Client: What is the target?

Consultant: It is a PIG-L family deacetylase from a Poribacteria bacterium, possibly just one domain.

Client: Here are the sequences.

Target: MPVNKLMIVAHPDDETLFGGGELIKHRGEYKVVALDYGNHLMRHKEFICAMELLGVKKWEHWDGEPYKSSTAYNESILIPRIEKVLNEEDWDKVVTHNQGGEYGHYRHISIHNVMARLCPEKLWVFDTCMNSPLDPNIKDRKSEVLEGCYPTQKQVLRWFKWDYERIIKYQQQSKNRPIT

Starting 73-residue minibinder: MTKQELAKEMIIELMGGYEEEERKELLNNPKLRKQFIEELKEILKQMKTPGSIYKGNPEELEELIKVLEEISQ

Predicted complex (target, then binder):
Amino acid sequence: MPVNKLMIVAHPDDETLFGGGELIKHRGEYKVVALDYGNHLMRHKEFICAMELLGVKKWEHWDGEPYKSSTAYNESILIPRIEKVLNEEDWDKVVTHNQGGEYGHYRHISIHNVMARLCPEKLWVFDTCMNSPLDPNIKDRKSEVLEGCYPTQKQVLRWFKWDYERIIKYQQQSKNRPIT
Amino acid sequence: MTKQELAKEMIIELMGGYEEEERKELLNNPKLRKQFIEELKEILKQMKTPGSIYKGNPEELEELIKVLEEISQ
Repeated sequence: MPVNKLMIVAHPDDETLFGGGELIKHRGEYKVVALDYGNHLMRHKEFICAMELLGVKKWEHWDGEPYKSSTAYNESILIPRIEKVLNEEDWDKVVTHNQGGEYGHYRHISIHNVMARLCPEKLWVFDTCMNSPLDPNIKDRKSEVLEGCYPTQKQVLRWFKWDYERIIKYQQQSKNRPIT
Repeated sequence: MTKQELAKEMIIELMGGYEEEERKELLNNPKLRKQFIEELKEILKQMKTPGSIYKGNPEELEELIKVLEEISQ
């Protein structure tokens, strides 16, 4: 299967929590990039575990931005790094965080804003409010990855339903884009 | 128990995936704490929305939000 789709997320676990069904249904077709915690030994090992179980053979795990305690990424640093990844291939589909950052997370929002600026016509985003049930076999595989690879995140992950997932095409809006 | 000690216990119990340094930063940085409160309020709102991917007991989130707001005053 050619790698012709891209998923960019802020943190190890986001790709499986919000997009695990997509990665499983399109096994072998995605490159996955996680922006934070690439220097963190345990979080990096967890990400590698998930990439292996999901069958993602092309991935990057970045160290985040230099600003500790920052609530958002520095876009001037983020844009050229994202552009480099976007220019690696003529991607068929690019998936990332939604405009509201799922739950208002400023780093999710930063990635969304950069991606919506750089590749709006190919962009798809996670939808946390209009979820659709996953096929049971896909849900079981997603659950195996979350439980088996991300034990340090289990208390946060318990706040989410793992059997629902929706990824929707980004629609560029004029000026009254909802932010929630 | 002090409000700060209660918030620390609730964060450890509910957010055990955070690193110790991240939990300390959250307790000691009003800007990050305000952002975190806003995130919890959005999760709480989405828990009440049919079809949402969020689950759990909204009362736990409401109590955490309350405690975090109290240590911010």

Where is the site?

Consultant: Mostly on target loops, including E102 to H105 and T128 to M130, and on the helix bearing W159. All structures and outcomes here are computed, so real binding may differ. Each mutant is compared with the template, the best design so far.

Client: What about E13I, E25K, P50V and I53L in the binder?

Consultant: The start has no reliable placement on the target, so the old residues have no assignable contacts. The mutant ranks lower. It also lacks a settled position, leaving no contacts to explain why.

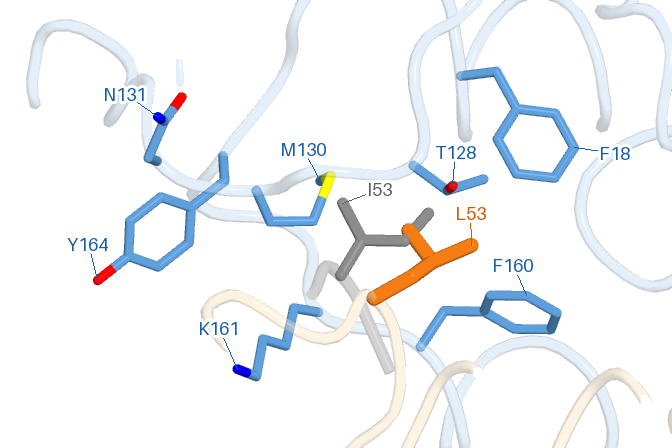
I53L near target F18, T128 and M130, with the old side chain gray, the new one orange and target residues blue. In every panel, a dashed line is a polar contact in that particular model; the description keeps to bonds found in a majority of the models.

Client: And E25P, Q35A, I53M and E60D?

Consultant: Again, the old residues have no dependable partners. This one ranks about level with the start, and its placement remains uncertain.

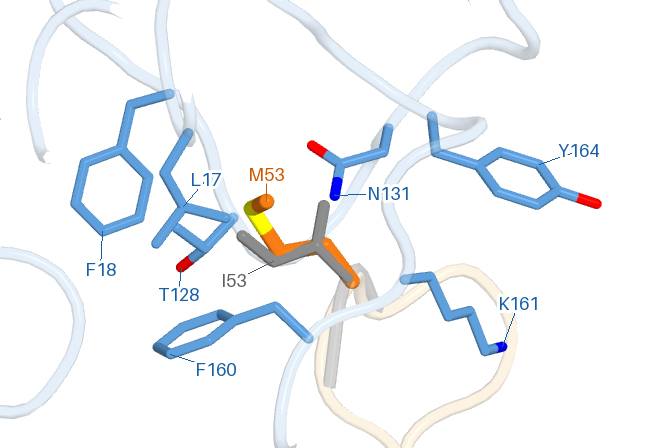
I53M near target F18, T128 and F160.

Client: What does E39M do alone?

Consultant: E39, in the binder's third helix, has no defined contacts either. The mutant is predicted to bind far better and becomes the template. M39 lies against target Y103, G104 and H105. A flexible, nonpolar side chain probably suits these rings and the exposed glycine better than a charge that is costly to bury.

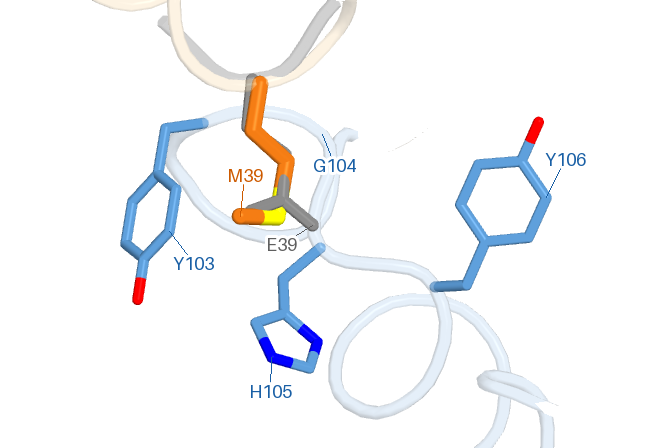
E39M beside target Y103, G104 and H105.

Client: How about S52P?

Consultant: The backbone of this loop serine hydrogen-bonds to target K161. The change brings a predicted loss. P52 touches target M130 instead, while binder E19 and Q46 lose hydrogen bonds to target H40 and T128. Proline, rigid and lacking an amide hydrogen, may distort the loop.

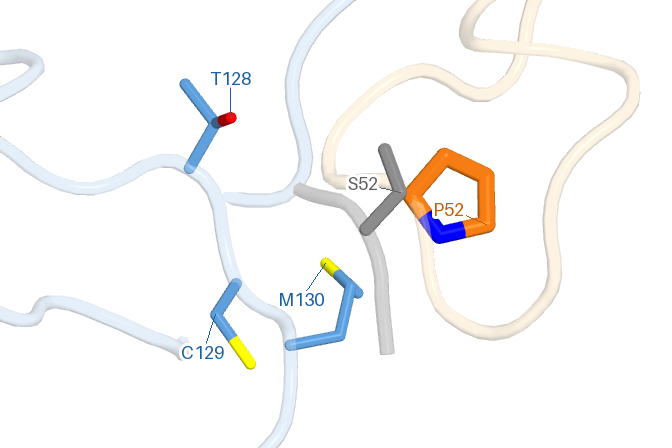
S52P beside target T128, C129 and M130.

Client: And Y54I with K55Q, in the same loop?

Consultant: Y54 hydrogen-bonds to the target's E102 backbone and touches Y103, T128 and F160. K55 pairs backbones with target W159 and rests along W159 to K161. The mutant scores above the template and replaces it. I54 retains only F160, while Q55 keeps the lysine's contacts and adds a hydrogen bond to the target's R158 backbone. A neutral amide may sit more comfortably between positive R158 and K161, though this mutant cannot separate the changes.

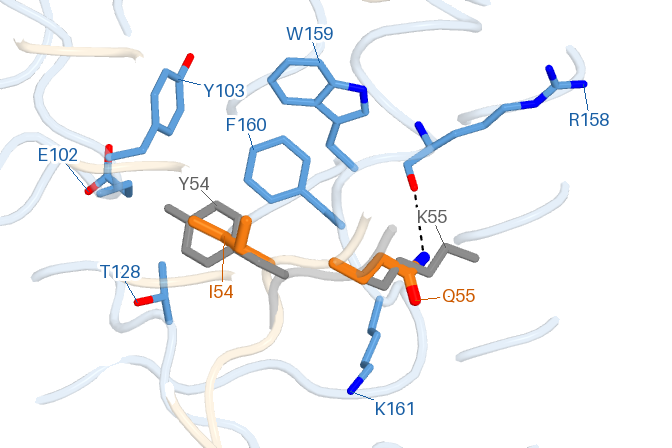
Y54I and K55Q near target Y103, R158, W159 and F160.

Client: What happens with G16A, E21D, L32R and S52A?

Consultant: G16 grazes target Q155, E21 has no lasting partner, L32 meets target S70, and S52 now only brushes T128, M130 and K161. Together they give a large predicted loss. A16 presses on Q155, R32 shifts to target T71, and binder L14 and Q46 lose hydrogen bonds to target W159 and T128. Lost glycine flexibility or the new charge could be responsible.

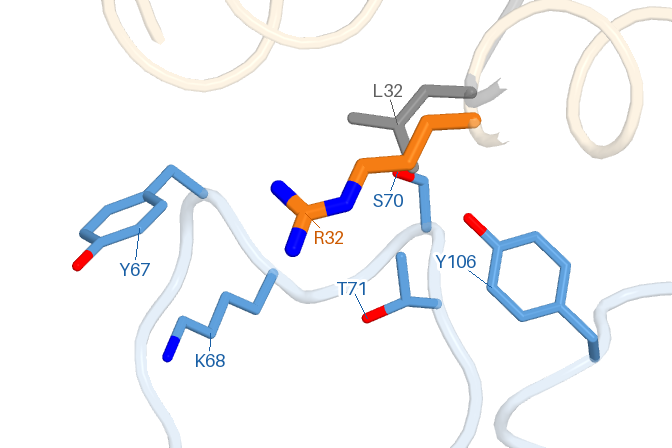
L32R near target S70, T71 and Y106.

Client: What about E21G and G51F?

Consultant: E21 is away from steady contact, and loop residue G51 pairs backbones with target M130. The ranking hardly moves, so the template stays. F51 keeps that pairing, which presumably needs no particular side chain.

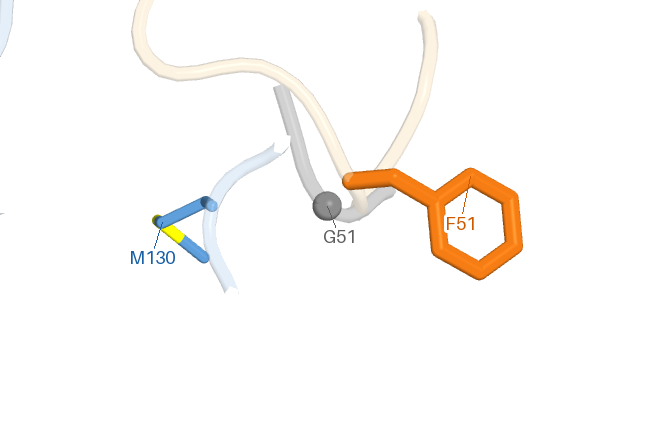
G51F beside target M130.

Client: And L14V with E42Q?

Consultant: L14, in the first helix, bonds through its backbone to target W159, and E42 leans on target Y103. This mutant ranks far lower. Q42 still reaches Y103, whereas V14 touches W159 without the hydrogen bond. Valine, branched close to the backbone, may disturb the helix, but it is not tested alone.

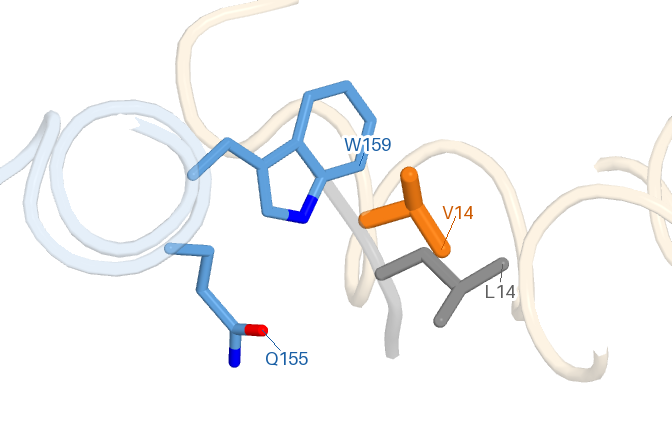
L14V near target Q155 and W159.

Client: How do E22L, M39F, I54E and Q55W fare?

Consultant: E22 hydrogen-bonds to target Y37 and touches Y67. M39 covers target Y103 to H105, I54 meets F160, and Q55 lines R158 to K161. The mutant is predicted to bind far worse. It no longer has a reliable placement, perhaps because several anchors change at once.

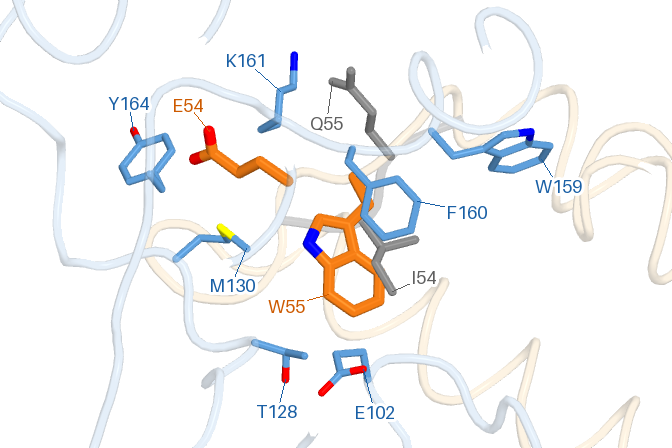
I54E and Q55W near target W159, F160 and K161.

Client: What if I54Y restores the tyrosine?

Consultant: I54 touches just target F160. The reversal scores below the template. Y54 regains target E102, Y103 and T128, but binder E19 and E22 stop resting on target Y37, and binder I43 leaves W159. The larger ring may shift the whole binder. With Q55 present, isoleucine is favored despite touching less.

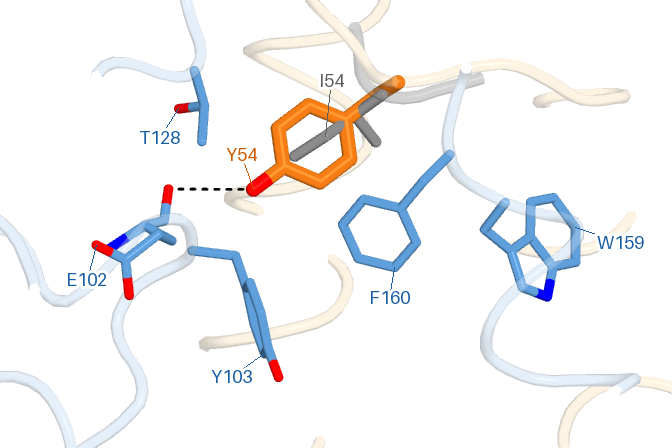
I54Y near target E102, Y103, T128 and F160.

Client: And M15W with Q55L?

Consultant: M15 sits against target V156 and W159, and Q55 has its hydrogen bond to the R158 backbone. The predicted loss is large. W15 keeps both neighbors, but L55 loses that bond, and binder I43 and Q46 let go of target W159 and T128. Tryptophan's bulk, the missing amide, or both may be the cause.

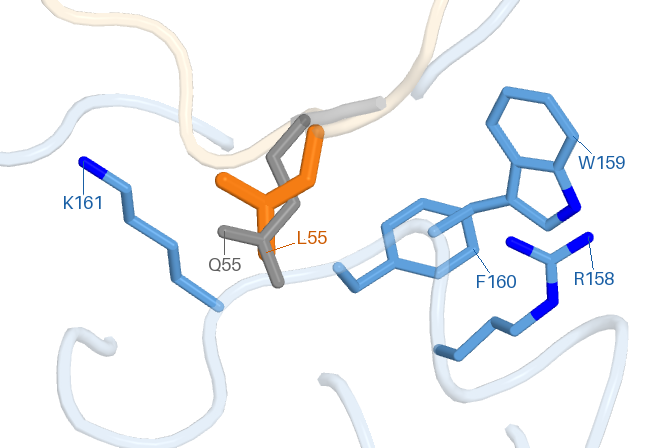
Q55L beside target R158, W159, F160 and K161.

Client: What about E13A and E42M?

Consultant: E13 only skims target Q155, while E42 contacts Y103. The mutant ranks roughly even and is not kept. A13 and M42 make only glancing contact, suggesting neither glutamate is essential.

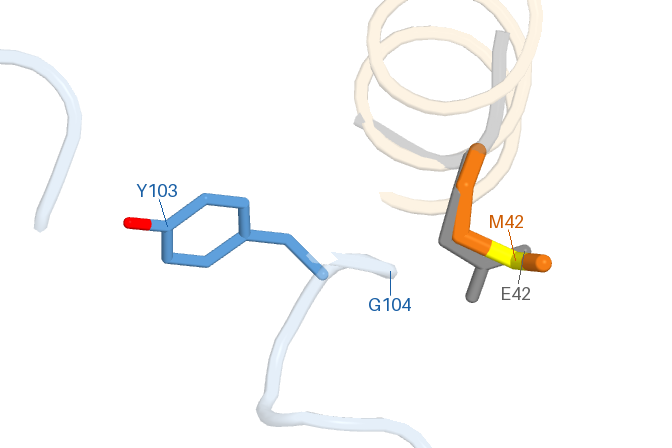
E42M near target Y103 and G104.

Client: And M15F, Y18D, I43M and G51S together?

Consultant: M15 touches target V156 and W159, binder Y18 grazes T152, and binder I43 contacts Y103 and W159. G51 pairs with the M130 backbone. This is a predicted gain, and all four changes enter the template. D18 forms a salt bridge with target R43 and a hydrogen bond to Q153. F15 keeps W159, while M43 and S51 preserve their predecessors' contacts. The new charge pair is a plausible reason, though no mutant isolates it.

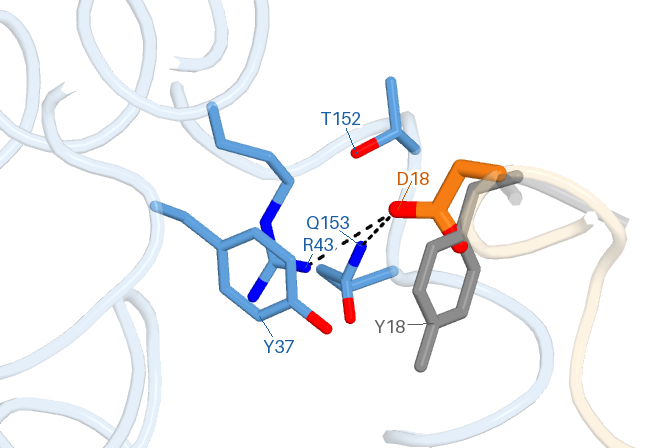
Y18D near target Y37, R43, T152 and Q153.

Client: What do I12V, L14W, E22Q and Q46Y do?

Consultant: I12 brushes target Q155, and L14 rests on W159, its backbone bonding to R158 and W159. E22, though near the like charge of target D36, hydrogen-bonds to Y37 and forms a salt bridge with K68. Q46 bonds to target T128 and the E102 backbone. The mutant scores far below the template. Those hydrogen bonds and the salt bridge vanish: W14 simply touches W159, Y46 moves to Y103, and Q22 hardly reaches Y37. Nonpolar contact apparently cannot replace the polar network.

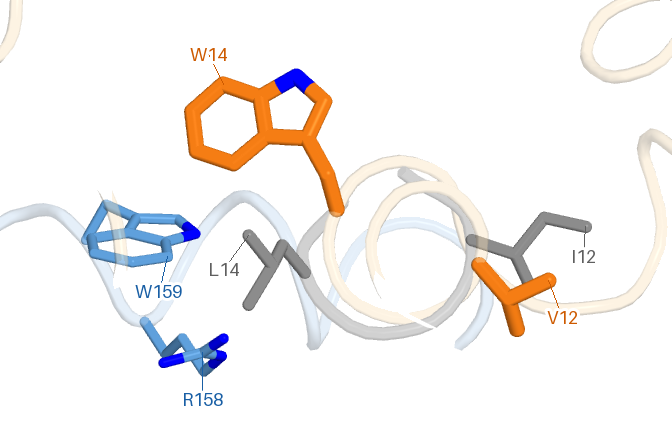
L14W and I12V near target R158 and W159.

Client: And Q35L?

Consultant: Q35, in the third helix, lies against target T71 and Y106. There is no clear predicted difference, so glutamine stays. L35 has the same partners, suggesting the amide matters little.

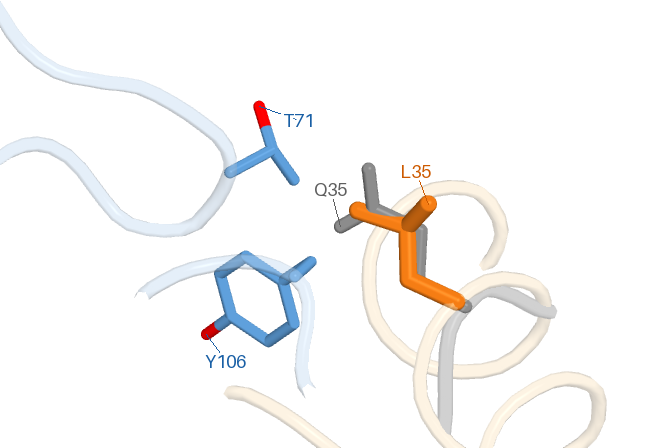
Q35L beside target T71 and Y106.

Client: Which design comes out best?

Consultant: The one carrying M15F, Y18D, E39M, I43M, G51S, Y54I and K55Q. It ranks far higher than the start, with a confidently modelled interface.

Final sequence: MTKQELAKEMIIELFGGDEEEERKELLNNPKLRKQFIEMLKEMLKQMKTPSSIIQGNPEELEELIKVLEEISQ

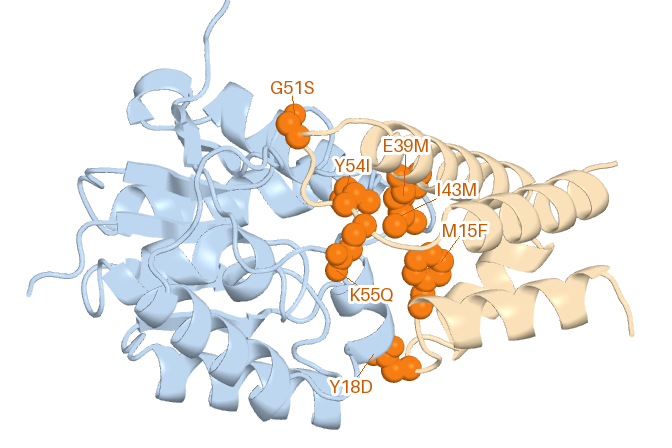
The final complex, with the target pale blue, the binder pale orange and side chains that differ from the start as orange spheres.

Client: So what does this target want?

Consultant: The predictions favor methionine at binder position 39, against target Y103 to H105, and nonpolar side chains at binder 14, 15, 43, 47 and 61 around target W159. They favor a binder loop that pairs backbones with the target, with compact isoleucine at 54 and glutamine at 55. Acidic binder residues 18, 19, 22 and 60 meet target R43, K68 and R158, while binder Q46 bonds to E102 and T128.

Binder positions 13, 21, 35, 42 and 51 look tolerant. The predictions argue against glutamate at 39, proline at 52 and tyrosine at 54. Less certainly, since these changes come in groups, they discourage replacing L14, putting tryptophan at 15, or removing the acid at 22 or the amides at 46 and 55.